# Mutating a nanobody against Legionella TssE

The target is TssE, a type VI secretion system baseplate subunit from Legionella.

Target sequence: MSDFINRLLGKSCSLKESILSHIQYLLNARKGSLLHLPDYGLSEYPIHQGFAEMQKKFVDDLKTVIERFEPRVSSLIIEGITNDTRNGVLQVSIQADLKVMEAINFQAQLLKNGEIRIMGDI

Starting nanobody, numbered sequentially along the chain: QVQLVESGGGLVQAGASLRLSCAASGSTSVSNAIRAGWYRQAPGKQRELVAAIRSKDGSINYADSVKGRFTISRDRAKNMVYLQMNSLKPEDTAVYYCNFVQDKGLINEQSWGQGTQVTVSS

Backbone model:
């Protein structure tokens, strides 16, 4: 009993950590790669002359997929966007409001290679 | 420019009631906000959301610690948000902040009042 309980507690460290971990996985999944969840994940973001258009698409897609596929989040607040044209990095500051009336503040960085890095406080 | 003004705080004994008011002016609209609500922050603790109304569908959410005792309401015509606080406990002692979140395209704009102190003595 105690070993089982300890393993469960150790695995789930915190609710906020679990949510951020899933968001990291979700945002780096490719849309269409899951047969039974074709809308899970993000599409590609063309890095071309339309940087503002790409920025808008990335932010809209972030909100859409997180709200759809992370049910512990009730809504997102987009607090800011920072551009770094030297590296092609786009950084979005986000407050995720949870259904348990707590919040997680994190940043989503779109890197030049298409990877998305999540950085959050716990 | 957005301006939020809270009123209605004070010192009361446990079991008493208080009604907080938040007046919005300038570009802030209760009807157009993604979320309008009340946060509180006790000394040495993180700010927490206690009650919220979402303008899109009018849904209302409460923190578990205040559910059944606090009631959030709004008056769209007067651009006001209220928090009725009944059966107050010493644990409700905090600075209460009105908060509006508005959709400004790619980002959301959060607006905060100055806060009103609520102190509940035992």
């Amino acid at each position: 009993m105690s070993d089982f309980i300890n393993r469960l507690l150790g695995k789930s460290c915190s609710l906020k950590e679990s949510i951020l971990s899933h968001i990291q996985y979700l945002l780096n999944a490719r849309k269409g790669s899951l047969l039974h969840l074709p809308d899970y994940g993000l599409s590609e973001y063309p890095i071309h002359q339309g940087f503002a258009e790409m920025q808008k698409k990335f932010v809209d897609d972030l909100k859409t997929v997180i709200e759809r596929f992370e049910p512990r989040v009730s809504s997102l607040i987009i607090e800011g966007i920072t551009n770094d044209t030297r590296n092609g990095v786009l950084q979005v500051s986000i407050q995720a409001d949870l259904k348990v009336m707590e919040a997680i503040n994190f940043q989503a960085q779109l890197l030049k290679n298409g990877e998305i890095r999540i950085m959050g406080d716990i | 420019q957005v301006q939020l003004v809270e009123s209605g705080g004070g010192l009361v004994q446990a079991g008493a009631s208080l009604r907080l008011s938040c007046a919005a002016s300038g570009s802030t609209s209760v009807s157009n906000a993604i979320r309008a609500g009340w946060y509180r922050q006790a000394p040495g603790k993180q700010r927490e959301l206690v009650a919220a109304i979402r303008s899109k569908d009018g849904s209302i959410n409460y923190a578990d610690s205040v559910k059944g005792r606090f009631t959030i309401s709004r008056d769209r015509a007067k651009n006001m948000v209220y928090l009725q606080m009944n059966s107050l406990k010493p644990e409700d002692t905090a600075v209460y902040y009105c908060n509006f979140v508005q959709d400004k395209g790619l980002i959301n704009e959060q607006s905060w009042g100055q806060g009103t102190q609520v102190t509940v003595s035992s």

Nothing here is measured: every structure and every effect on binding comes from computation.

## R54N/V101M/G105S

Predicted binding deteriorates sharply after R54N/V101M/G105S. In the starting nanobody, R54 in CDR2 grazes target S74, S75 and D97. In CDR3, V101 packs against target I77, while G105 makes no steady contact. The mutant has no reliable docked pose. A longer methionine might crowd I77, but the loss cannot be assigned to any one mutation.

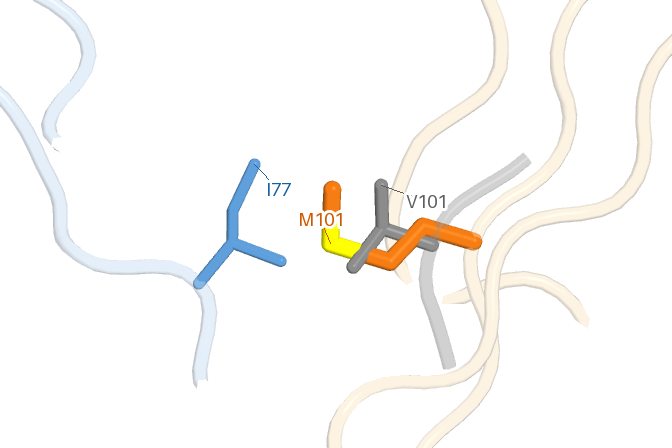
V101M beside target I77, with the old side chain in gray, the new one in orange and the target in blue. Each close-up shows one of several predicted models, with close polar atoms joined by dashes; the text follows the consensus of the predictions, so the two can differ.

## N108H

With N108H included, the binder is expected to underperform the current lead, still the starting design. N108 in CDR3 rests against target I77 and hydrogen-bonds to the backbone of target I78, including through its own backbone, as paired strands do. The histidine mutant cannot be placed with confidence, perhaps because a ring fits poorly so close to the target strand.

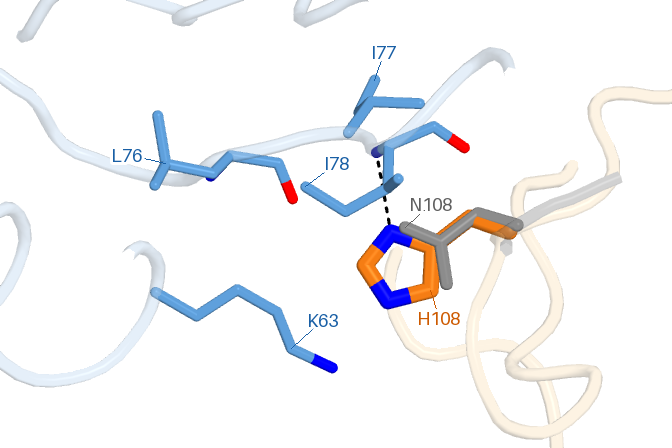
N108H with target K63, L76, I77 and I78.

## R35Y

The modelled outcome of R35Y for target engagement is essentially no change. R35 in CDR1 forms a salt bridge with target D97, whereas tyrosine hydrogen-bonds to target E67 and lies against S75. The pose shifts: binder Y39 now packs against and hydrogen-bonds to D97, and binder Q46 meets target E102. Meanwhile, binder L49 and N61 leave target M101, and N108 loses its packing on I77. Gains and losses appear to cancel, and R35 is kept.

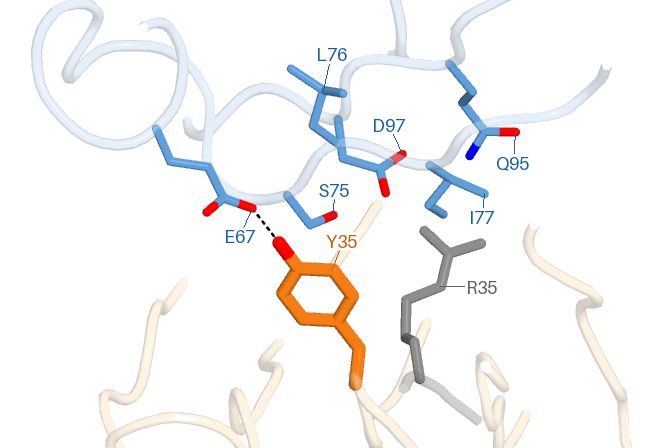
R35Y with target E67, S75, L76, I77, Q95 and D97.

## L106Y

The L106Y mutant is predicted to perform far worse than the current lead. L106 in CDR3 nestles between Q55, K56 and V59 on a target helix and I81 on a target strand. With tyrosine, no dependable pose emerges. The site probably suits a compact, branched hydrocarbon better than a long ring with a polar tip.

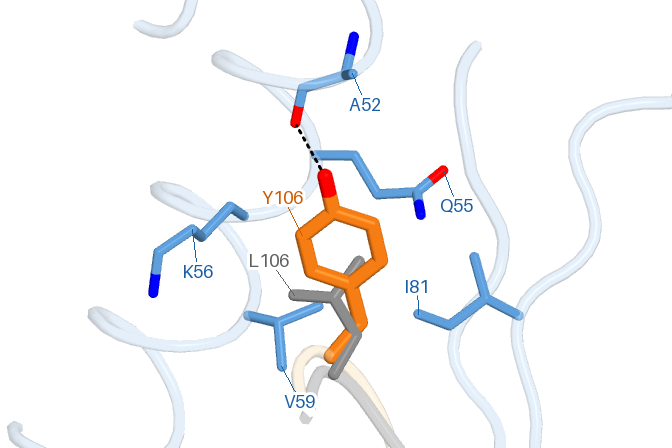
L106Y with target A52, Q55, K56, V59 and I81.

## N108D

Upon N108D, the complex is predicted to form more readily. Aspartate keeps the asparagine's packing on target I77 and its hydrogen bonds to the I78 backbone. It adds packing on I78 and a salt bridge with target K63, while neighboring binder I107 gains contact with target E79. The likely advantage is a negative charge beside a lysine with almost no change in shape. This mutant becomes the current lead.

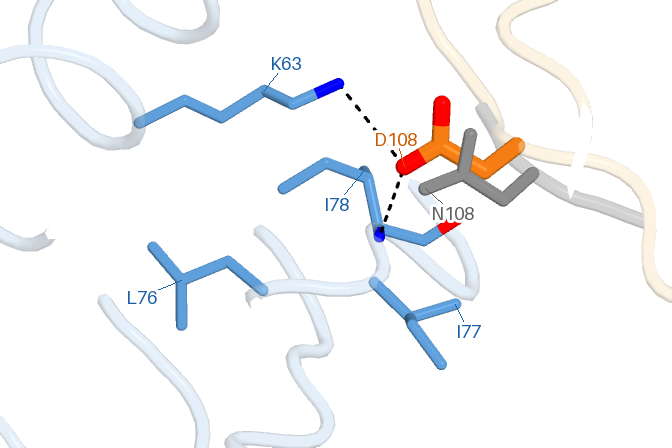
N108D with target K63, L76, I77 and I78.

## D108W

Computed binding deteriorates greatly after D108W. Tryptophan removes the charge that pairs with target K63 and puts a large ring where aspartate fits against target I77 and I78. No convincing pose remains. As with histidine, bulk may interfere with the close approach of the two backbones.

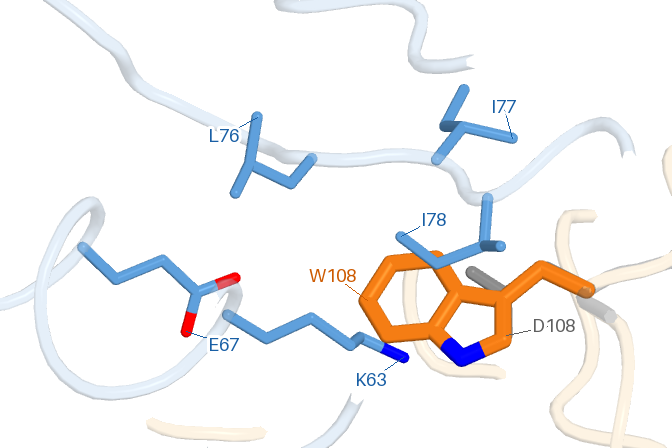
D108W laid onto the earlier design's pose, with target K63, E67, L76, I77 and I78.

## R54K/N61Y/D108W

As long as it carries R54K/N61Y/D108W, the binder is expected to fall far short of the current lead. In the lead's CDR2, R54 only brushes target S74, and N61 packs against target M101. The mutant again lacks the aspartate that pairs with target K63, and its pose is uncertain. D108W alone already causes a large predicted loss, so little can be learned about the other two mutations.

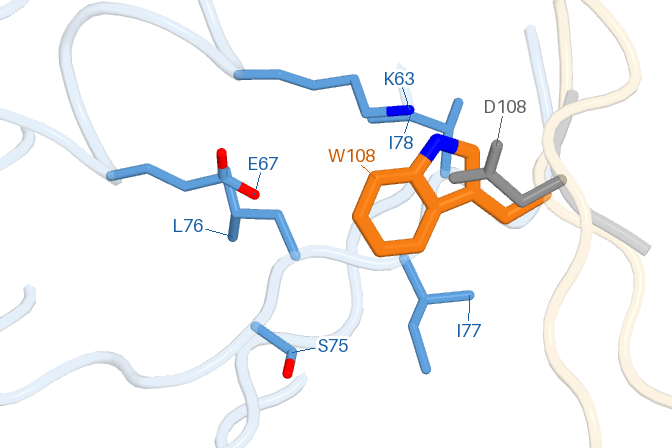
D108W from this mutant laid onto the earlier design's pose, with target K63, E67, S75, L76, I77 and I78.

## R35T/I107L/D108E

The predicted outcome of R35T/I107L/D108E is a large loss of engagement. In the current lead, R35 only skims target S75 and I77, while I107 lies along target E79, G80 and I81. The mutant finds no trustworthy pose. Glutamate preserves the charge of D108 but carries it farther out, which could spoil the fit to target K63 and I78. The shortened residue 35 or reshaped residue 107 could also be responsible.

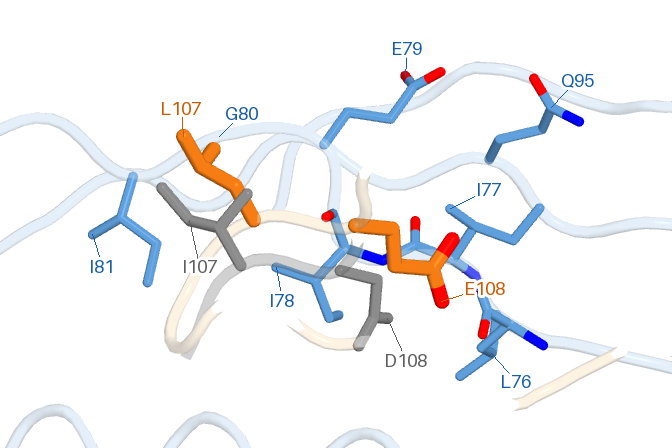
D108E and I107L laid onto the earlier design's pose, with target L76, I77, I78, E79, G80, I81 and Q95.

## D108Y

Against the target, the D108Y mutant is modelled to perform much worse than the current lead. Tyrosine cannot replace the salt bridge to target K63, and the binder has no well-defined placement. Histidine, tryptophan and tyrosine all fare poorly here, suggesting that the space beside target I77 and I78 suits a short polar side chain.

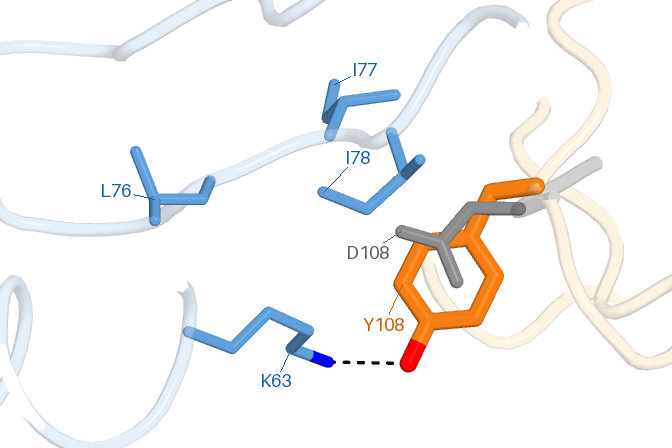
D108Y with target K63, L76, I77 and I78.

## R35G

Upon R35G, the complex is expected to form far less readily. No reliable pose is found, a result that the arginine's faint contact with target S75 and I77 does not explain. Since tyrosine is tolerated in the starting design, a sizeable side chain may be needed to fill space or steady CDR1, which glycine would leave more flexible.

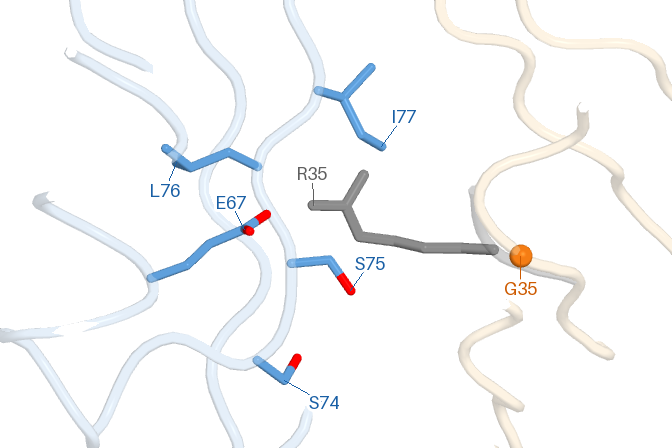
R35G laid onto the earlier design's pose, with target E67, S74, S75, L76 and I77.

## R35K

Predicted binding remains comparable after R35K. Where arginine grazes target S75 and I77, lysine forms a salt bridge with target D97, as R35 does in the starting design. This fits a preference for a sizeable side chain, but the ion pair brings no clear advantage, and R35 stays.

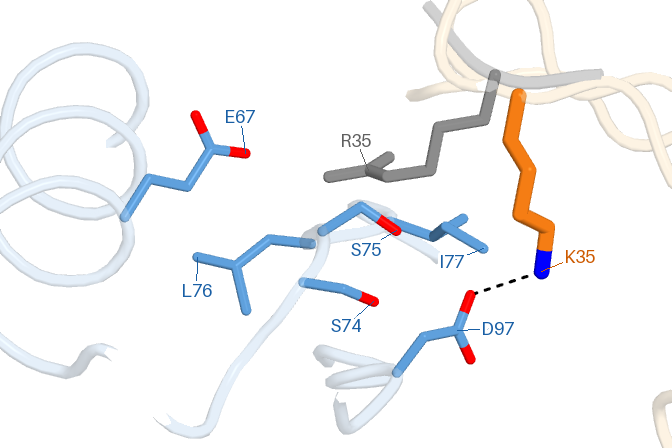
R35K with target E67, S74, S75, L76, I77 and D97.

## R54Y

With R54Y included, the binder is predicted to outbind the current lead. Arginine hardly reaches target S74, whereas tyrosine packs against S74, S75 and D97 and hydrogen-bonds to D97. Binder N61 also gains a hydrogen bond to S74, although binder Q110 loses its packing on target I77. A rigid ring with a hydroxyl seems well suited to covering these small polar residues. R54Y joins N108D in the current lead.

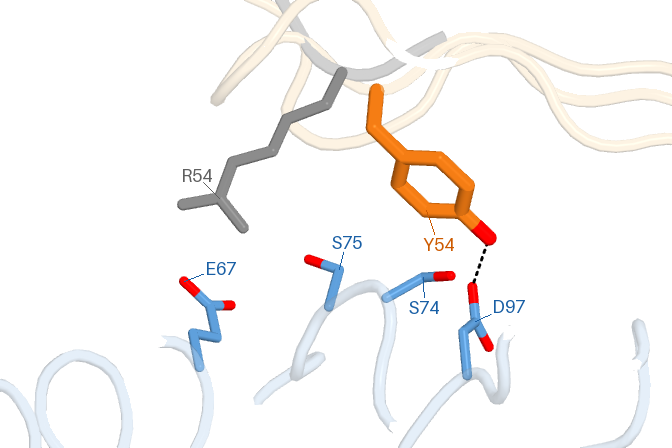
R54Y with target E67, S74, S75 and D97.

## A52G

The computed outcome of A52G for target engagement is a loss. Alanine and glycine at this CDR2 position both make only marginal contact with target M101, so the contacts do not account for the result. The methyl group may help hold CDR2 in shape, and A52 is retained.

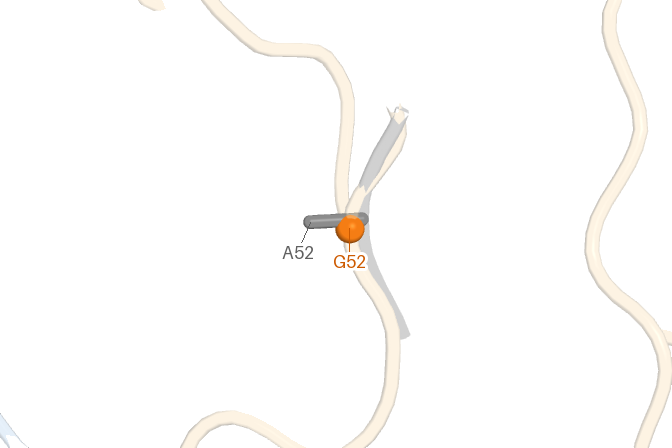
A52G, with no target residue close enough to be drawn.

## A33S/A36L/K56R

The A33S/A36L/K56R mutant is expected to perform better than the current lead. Positions 33 and 36 in CDR1 have no steady target contact before or after. In CDR2, binder K56 just brushes target E67, while R56 packs against it and forms a salt bridge. Arginine's broad charged end plausibly meets the glutamate more easily, but the CDR1 mutations could contribute by shaping their loop, so the credit remains shared. All three are carried forward.

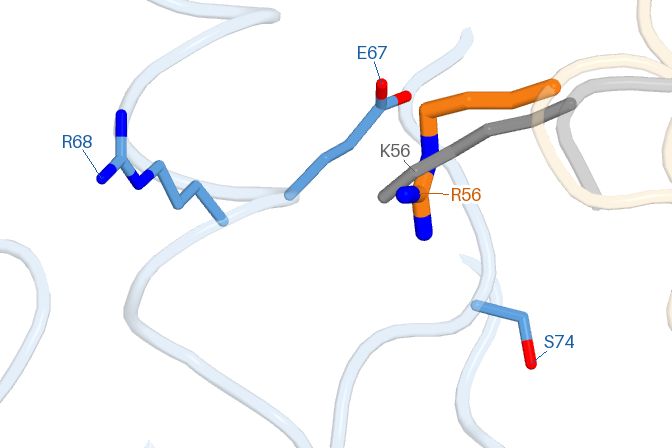
Binder K56R with target E67, R68 and S74.

## D103N/I107L/D108A

Upon D103N/I107L/D108A, the modelled complex forms much less readily. Position 103 in CDR3 grazes target K63 as either residue. L107 keeps the packing on target G80 and I81 but trades E79 for I78. A108 retains only the backbone-to-backbone hydrogen bond with I78, losing the K63 salt bridge, the side-chain hydrogen bond and the packing on I77 and I78. Binder G105 also loses a backbone hydrogen bond to target K56. The stripped-down position 108 is the likeliest cause, though D108A is not tested alone.

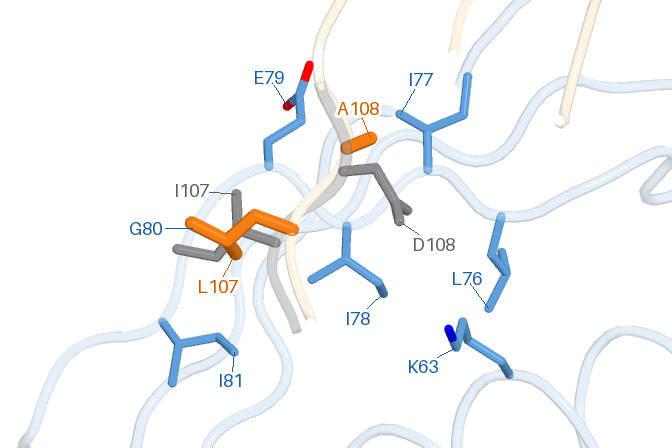
I107L and D108A with target K63, L76, I77, I78, E79, G80 and I81.

## G105Y

Binding is predicted to remain comparable after G105Y. Tyrosine preserves the glycine's backbone hydrogen bond to target K56 and adds packing against that lysine, while binder D103 gains a salt bridge with target K63. CDR3 appears to have room for a ring here, but the added contacts bring no clear benefit, and G105 is kept.

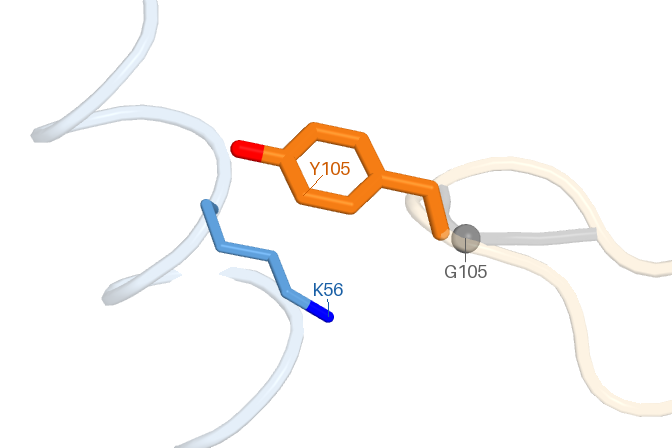
G105Y beside target K56.

## The resulting nanobody

The best design overall carries A33S/A36L/R54Y/K56R/N108D. It is predicted to bind far better than the starting nanobody, with a confidently modelled interface.

Final sequence: QVQLVESGGGLVQAGASLRLSCAASGSTSVSNSIRLGWYRQAPGKQRELVAAIYSRDGSINYADSVKGRFTISRDRAKNMVYLQMNSLKPEDTAVYYCNFVQDKGLIDEQSWGQGTQVTVSS

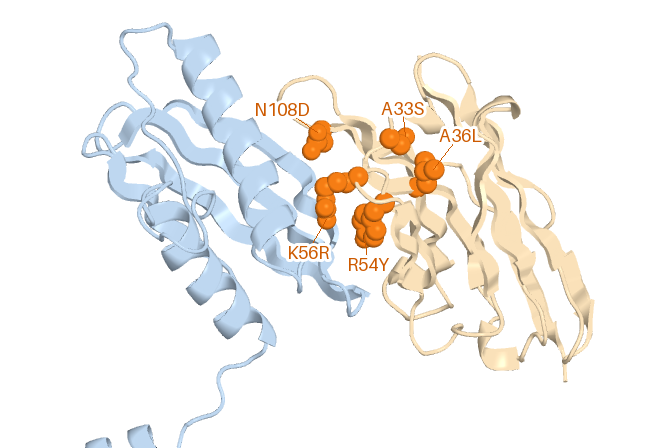
The whole final complex, with the target in pale blue, the binder in pale orange and the side chains that differ from the start as orange spheres.

## What TssE wants from a binder

The predictions favor a CDR3 that lies along the target strand from I77 to I81. At binder position 108, they prefer aspartate, which hydrogen-bonds to the I78 backbone while pairing with target K63. Aliphatic side chains surround it: binder V101 against target I77, I107 along E79 to I81, and L106 between I81 and the helix bearing Q55, K56 and V59.

In CDR2, they favor tyrosine at 54 to cover target S74, S75 and D97. Arginine at 56 pairs with target E67, although its benefit is seen only together with S33 and L36. Binder N61 hydrogen-bonds to S74 and joins framework L49 against target M101. Position 35 in CDR1 seems to need a sizeable side chain, with lysine and tyrosine each matching arginine, which pairs with target D97 in the final design.

The predictions argue against rings at binder position 108, tyrosine at 106, and glycine at 35 or 52. Glutamate or alanine at 108 and leucine at 107 are also suspect, but appear only in combinations. Extra contacts alone, as with tyrosine at 105, need not improve predicted binding.